A VH/VL binder against the DUF6985 domain protein, one substitution at a time

The target is a DUF6985 domain-containing protein from Paenibacillus.

Target sequence: MNSPLLSELIDTYDFIVSNQEEIKNVILQELFEEYSGFQAKYCDDEDDEFMPDLTCVNDLKPLISLARVHILDVIKDGIAYIGFEFDCSWDEEHGFGVMLFKNEVVAMGGSDSSFLSWIANDHLNESSDSK

Starting binder, an antibody Fv with its VH and VL chains, each numbered sequentially from its first residue: VH: QVQLQESGPGLVKPSETLSLTCSVSGGSISGKYLTWIRQPPGKGLEWVGYISRSGSTNYNPSLKSRITISVAPSKNHFSLELTSMTAADTAVYYCARSHLAVLGEDSYWGQGTLVTVSS VL: DIVMTQSPVSLPVTPGEPASISCNSSQSLLHSDGNNKLDWYLQKPGQSPKLMIYLVSKQAFGVPDRFSGSGSGTDFTLKISRVEAEDVGVYYCMQSLQIPHTFGPGTRVDIK

Every structure and every effect on binding described here is computed from models, not measured, so read each one as a prediction.

Answer with up, down, or flat: how does asparagine in place of VL Tyr54 affect predicted binding, compared with the parent, meaning the best design so far (here, the starting binder)? Flat, by prediction. VL Tyr54 is a framework residue beside the second VL loop, and in the parent it hydrogen-bonds to the target's Asp112. The shorter asparagine loses that bond and only grazes the target's Trp118. Since the loss costs almost nothing in the prediction, the bond to Asp112 probably contributes little. The parent stays as it is.

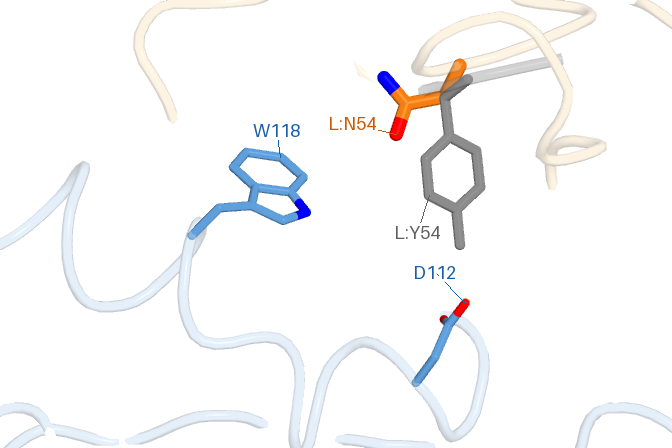
Asparagine in place of VL Tyr54, with the old side chain in gray, the new one in orange and the target's Asp112 and Trp118 in blue. These views use one predicted model apiece and draw its polar contacts as dashes; some don't hold up in repeat predictions, and the text doesn't count them.

Can you tell me, please, whether predicted binding to the target gets worse or better with histidine in place of VH Ser52? Much worse, most likely. VH Ser52 sits in the second VH loop, where its small side chain hydrogen-bonds to the target's Glu126 and rests against it. With histidine there, the model no longer settles on a trustworthy placement of the binder, so no new contacts can be read. A likely reason is size: a ring may not fit where a serine did. The parent is kept.

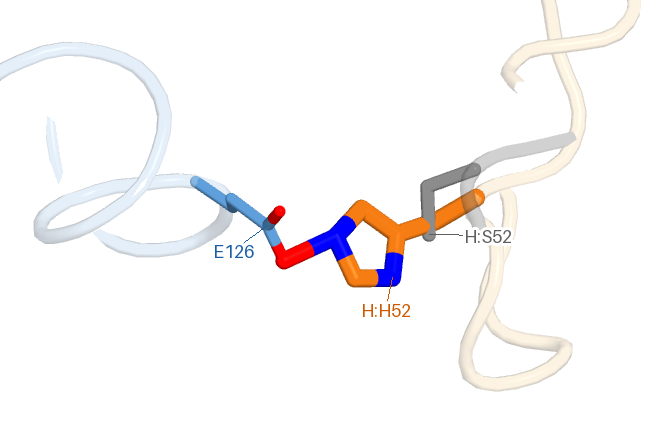
Histidine in place of VH Ser52, shown near the target's Glu126.

Is this binder predicted to be a worse binder than the parent after leucine replaces VH Asp106? Yes, it is predicted to bind far worse. VH Asp106 lies in the third VH loop and makes only light contact with the target's Glu34 and Met108. The leucine mutant has no reliable predicted pose. The substitution swaps a charged side chain for a greasy one, but the parent's slight contacts don't explain so large a drop. The parent carries on unchanged.

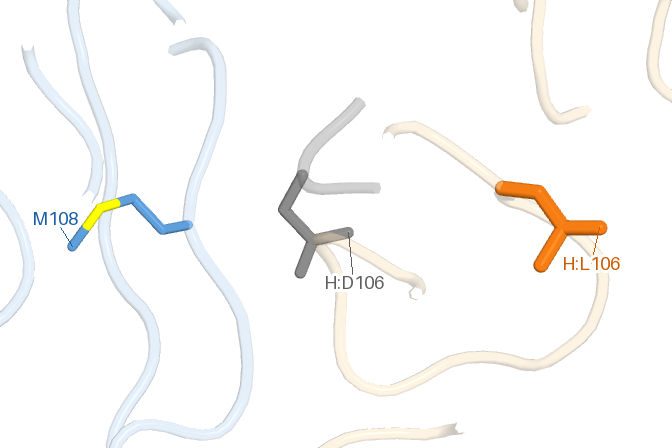
Leucine in place of VH Asp106, laid onto the parent's pose, with the target's Met108.

True or false: tyrosine in place of VH Leu100 makes the binder a weaker predicted binder of the target. True, it is predicted to become far weaker. VH Leu100, also in the third VH loop, presses against the target's Ala107, Trp118 and Ile119, a largely nonpolar patch. The tyrosine mutant gives no dependable pose. Tyrosine is bulkier than leucine and carries a polar hydroxyl, and either property could be a poor match for this patch. Leucine stays in the parent.

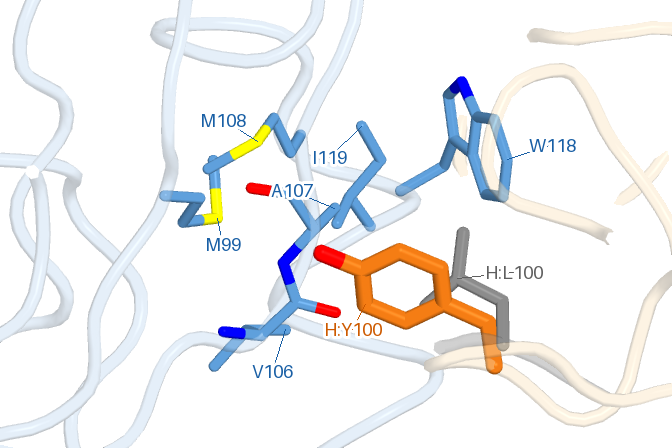
Tyrosine in place of VH Leu100, laid onto the parent's pose, with the target's Val106, Ala107, Trp118 and Ile119 among the residues drawn.

Explain what two substitutions made together, tyrosine in place of VH Lys32 and methionine in place of VH Glu105, do to the predicted binding of the binder. They impair it severely, according to the model. In the parent, VH Lys32 in the first VH loop forms a salt bridge with the target's Glu30. VH Glu105 in the third loop bonds through its backbone to the target's Lys41 and through its side chain to the backbone of Gly110, although it also sits near the like-charged Asp112. The double mutant has no trustworthy pose. Both substitutions remove a charge, which may matter, but this mutant can't say which one does the damage. Neither is carried forward.

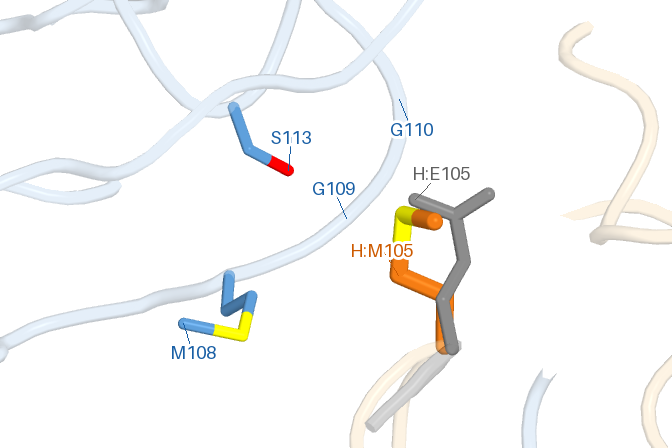
Methionine in place of VH Glu105, one of the pair, laid onto the parent's pose, with the target's Met108, Gly109, Gly110 and Ser113.

Does glutamine in place of VH Ser107 do anything to predicted binding at all? Yes, it is predicted to weaken it greatly. VH Ser107 is in the third VH loop and makes no more than a light touch on the target's Lys41. The longer glutamine leaves the model without a pose worth trusting. So slight a contact in the parent doesn't account for the size of the loss, and the reason remains open. The parent keeps its serine.

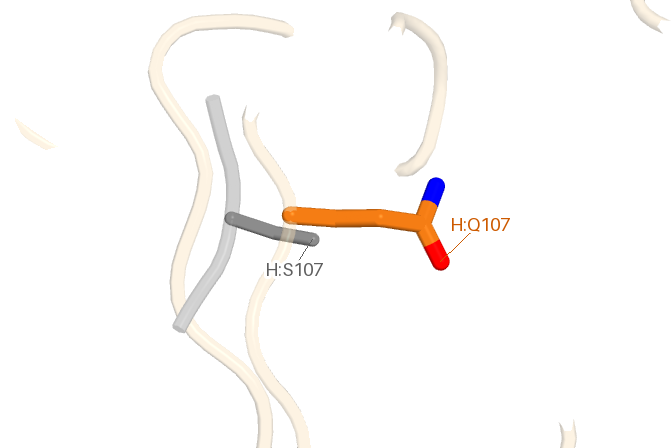
Glutamine in place of VH Ser107, with no target residue close enough to be drawn.

Answer with up, down, or flat: how does tyrosine in place of VH His99 affect predicted binding? Up, by prediction. VH His99, in the third VH loop, hydrogen-bonds to the target's Glu30 and packs against Glu30, Val105, Val106 and Ala107. Tyrosine keeps the bond to Glu30 and packs against Glu30, Ala107 and Met108. The whole pose shifts as well: VL Phe61 now packs on the target's Lys41 and the backbone of VH Gly26 bonds to Ser36, while the backbone bond from VH Glu105 to Lys41 disappears. Tyrosine probably suits this spot because it pairs a large aromatic face with a polar hydroxyl. This mutant becomes the new parent.

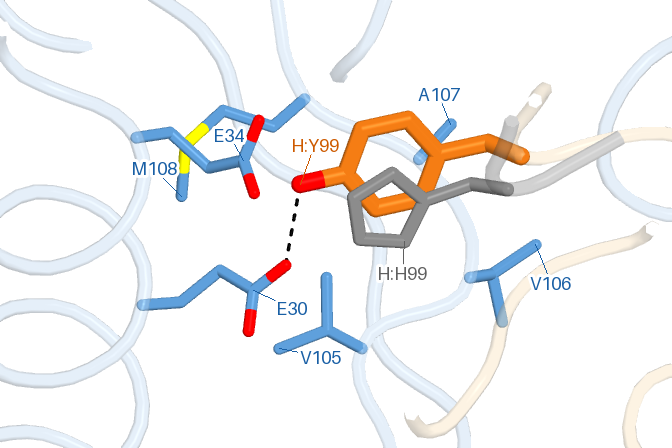
Tyrosine in place of VH His99, with the target's Glu30, Ala107 and Met108 among the residues drawn.

Can you tell me, please, whether predicted binding to the target gets worse or better with isoleucine in place of VL Leu55? Most likely neither. VL Leu55 belongs to the second VL loop and packs on the target's Trp118. Isoleucine packs on the same tryptophan. The two side chains are nearly equal in size and equally nonpolar, which probably explains why the prediction hardly moves. The parent keeps leucine.

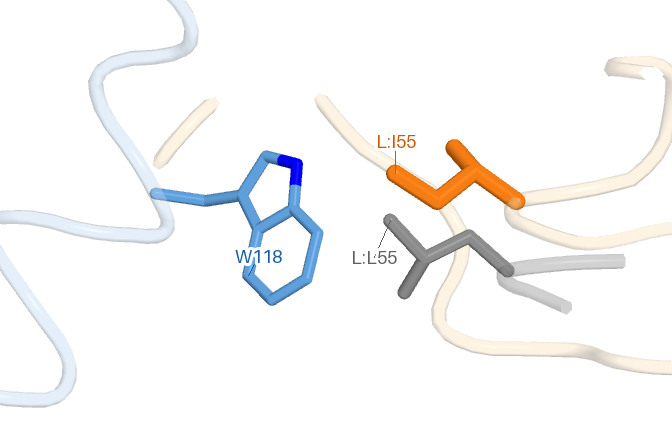
Isoleucine in place of VL Leu55, with the target's Trp118.

Is this binder predicted to be a worse binder than the parent after leucine replaces VH Glu105? Yes, it is predicted to bind worse. This time position 105 changes alone. In the shifted pose, VH Glu105 has only a light contact with the target's Lys41, and leucine lightly touches Ser113 and Ile119 instead. Elsewhere, contacts are traded: VH Tyr108 gains packing on the target's Gly37, for example, while VL Phe61 loses its packing on Lys41. A plausible reason for the drop is that leucine removes a negative charge close to a positively charged lysine. The parent keeps its glutamate.

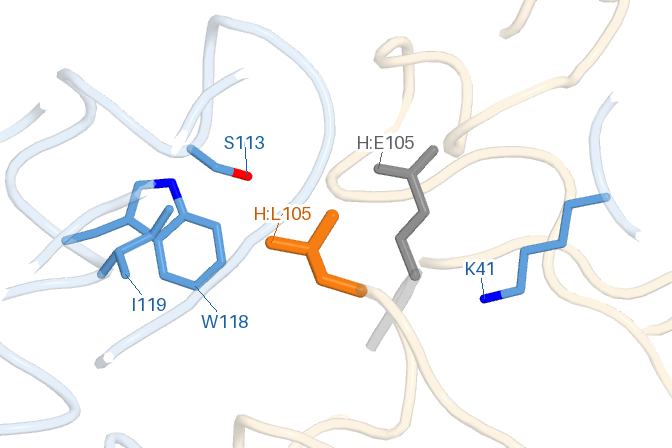
Leucine in place of VH Glu105, with the target's Lys41, Ser113, Trp118 and Ile119.

True or false: histidine in place of VH Arg53 makes the binder a weaker predicted binder of the target. False, it is predicted to become a stronger binder. VH Arg53, in the second VH loop, forms a salt bridge with the target's Glu104 and packs on His123. Histidine gives up the salt bridge, but its side chain bonds to the backbone of His123 and packs on both His123 and Glu126. Nearby, VH Tyr33 gains a hydrogen bond to the target's Asp122 and VH Ser56 gains one to Glu126. Histidine's ring is both flat and polar, so it can pack and hydrogen-bond at once, which may outweigh the lost charge pair. This mutant is the parent from here on.

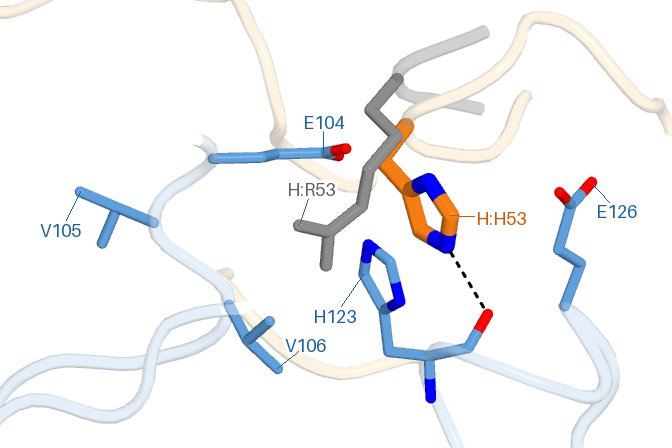
Histidine in place of VH Arg53, with the target's Glu104, His123 and Glu126 among the residues drawn.

Explain what phenylalanine in place of VH Tyr50, together with arginine in place of VH Ser52, does to the predicted binding of the binder. The pair impairs it badly, according to the model. Both positions are in the second VH loop. VH Tyr50 lightly touches the target's Glu126, Ser127 and Ser128, and phenylalanine keeps only a light touch on Glu126. VH Ser52 loses its bond to Glu126, and the arginine forms a salt bridge with Glu104 instead. Around them, VH His53 loses its bond to and packing on His123, VH Tyr33 loses its bond to Asp122, and VL Asp33 ends up near the like-charged Asp122. The new salt bridge evidently doesn't make up for this disruption, perhaps because arginine is so much larger than serine. The two substitutions can't be judged separately, and neither is kept.

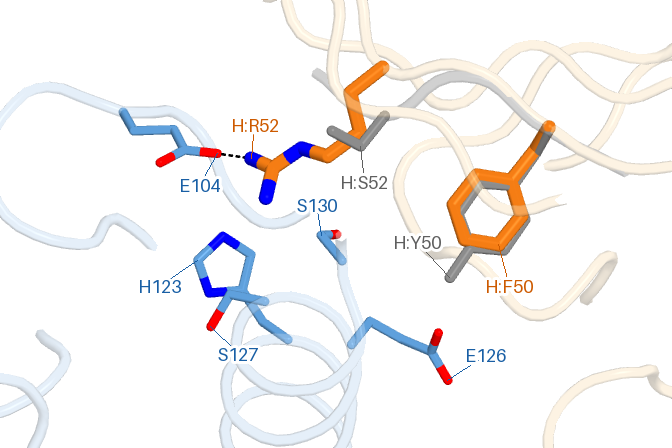
Phenylalanine in place of VH Tyr50 and arginine in place of VH Ser52, with the old binder laid onto the new pose and the target's Glu104, His123 and Glu126 among the residues drawn.

Does phenylalanine in place of VH Tyr33 do anything to predicted binding at all? Not really; the prediction is neutral. VH Tyr33, in the first VH loop, hydrogen-bonds to the target's Asp122, at both its side chain and its backbone, and packs on Glu126. Phenylalanine lacks the hydroxyl, so the bonds go, but the packing on Glu126 remains. The aromatic ring probably matters more here than the hydroxyl. The parent keeps tyrosine.

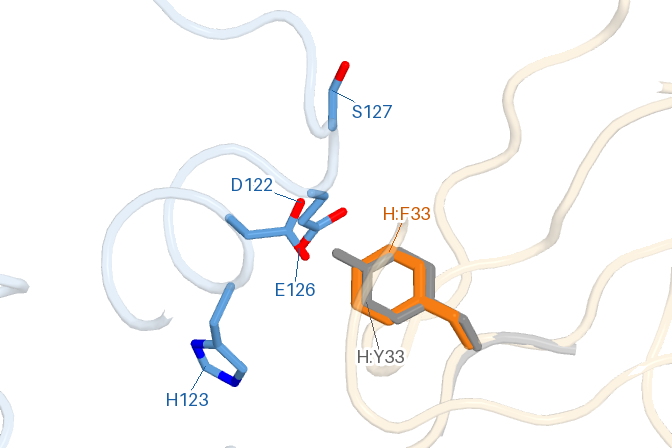
Phenylalanine in place of VH Tyr33, with the target's Asp122, His123, Glu126 and Ser127.

Answer with up, down, or flat: how do arginine in place of VH Ser30 and asparagine in place of VH Gly31, made together, affect predicted binding? Up, by prediction. Both positions are in the first VH loop. VH Ser30 has no steady contact with the target, while the arginine forms salt bridges with the target's Glu30 and Glu33. VH Gly31 only brushes Val105, while the asparagine packs on Glu104. On the other chain, the backbone of VL Ser96 gains a bond to the target's Ser128. A positive charge facing two glutamates is a likely source of the gain, but the substitutions came as a pair, so the credit can't be divided. Both are carried into the new parent.

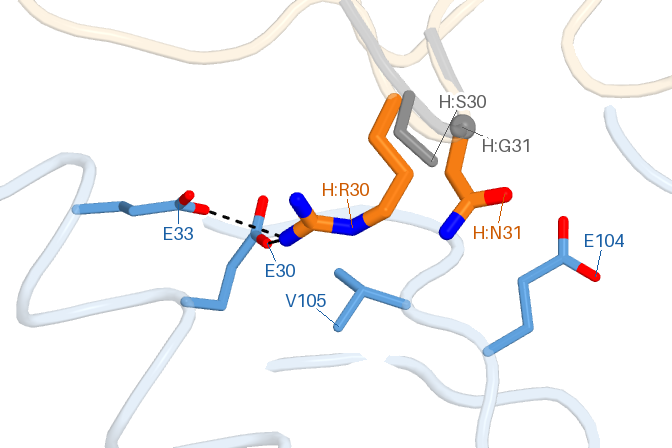
Arginine in place of VH Ser30 and asparagine in place of VH Gly31, with the target's Glu30, Glu33, Glu104 and Val105.

Can you tell me, please, whether predicted binding to the target gets worse or better with tyrosine in place of VH Asn58? Most likely neither. VH Asn58, in the second VH loop, lightly touches the target's Glu126 and Ser127. Tyrosine hydrogen-bonds to Glu126 and packs on both residues. Meanwhile VH Tyr33 loses its bond to Asp122 and its packing on Glu126, and VH Ala101 loses its packing on Ser127. The local gains are probably offset by these losses. The parent keeps asparagine.

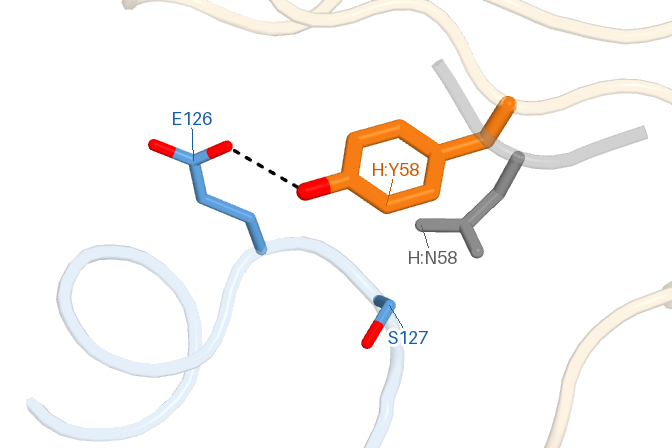
Tyrosine in place of VH Asn58, with the target's Glu126 and Ser127.

The best design is therefore the last parent. It carries four substitutions, all in VH: tyrosine in place of His99, histidine in place of Arg53, arginine in place of Ser30 and asparagine in place of Gly31. It is predicted to bind far better than the starting binder.

Final binder: VH: QVQLQESGPGLVKPSETLSLTCSVSGGSIRNKYLTWIRQPPGKGLEWVGYISHSGSTNYNPSLKSRITISVAPSKNHFSLELTSMTAADTAVYYCARSYLAVLGEDSYWGQGTLVTVSS VL: DIVMTQSPVSLPVTPGEPASISCNSSQSLLHSDGNNKLDWYLQKPGQSPKLMIYLVSKQAFGVPDRFSGSGSGTDFTLKISRVEAEDVGVYYCMQSLQIPHTFGPGTRVDIK

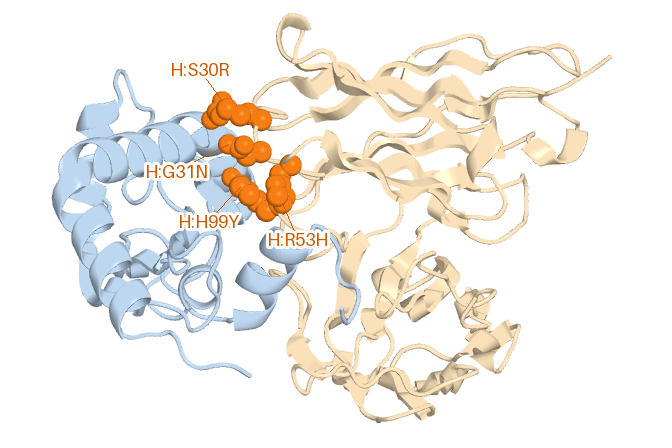
The whole final complex, with the target in pale blue, the binder in pale orange and the side chains that differ from the start as orange spheres.

What do the predictions favor against this target? Much of the site is acidic, and positive charge in the first VH loop appears to suit it: Arg30 and Lys32 both pair with target glutamates, though each was tested only alongside another substitution. VH Arg97 also pairs with the target's Glu34, but it was never varied. More charge isn't always better, since histidine outdoes arginine at VH 53 by packing and hydrogen-bonding around the target's His123.

In the third VH loop, the predictions favor a tyrosine at 99, able to pack and hydrogen-bond, and a leucine at 100 against the target's nonpolar patch. They favor keeping glutamate at 105, near the target's Lys41; leucine there is worse on its own, and methionine fails in company. At VH 52 they favor a small serine beside Glu126, as both larger replacements do badly, one of them as part of a pair. Asp106 and Ser107 are best left alone, even though their contacts don't show why.

Other positions look forgiving. VH 33 accepts phenylalanine, VH 58 accepts tyrosine, VL 54 accepts asparagine, and VL 55 accepts isoleucine against Trp118, all with little predicted change. The main things to avoid are extra bulk at VH 52, a tyrosine at VH 100, and the loss of negative charge at VH 105.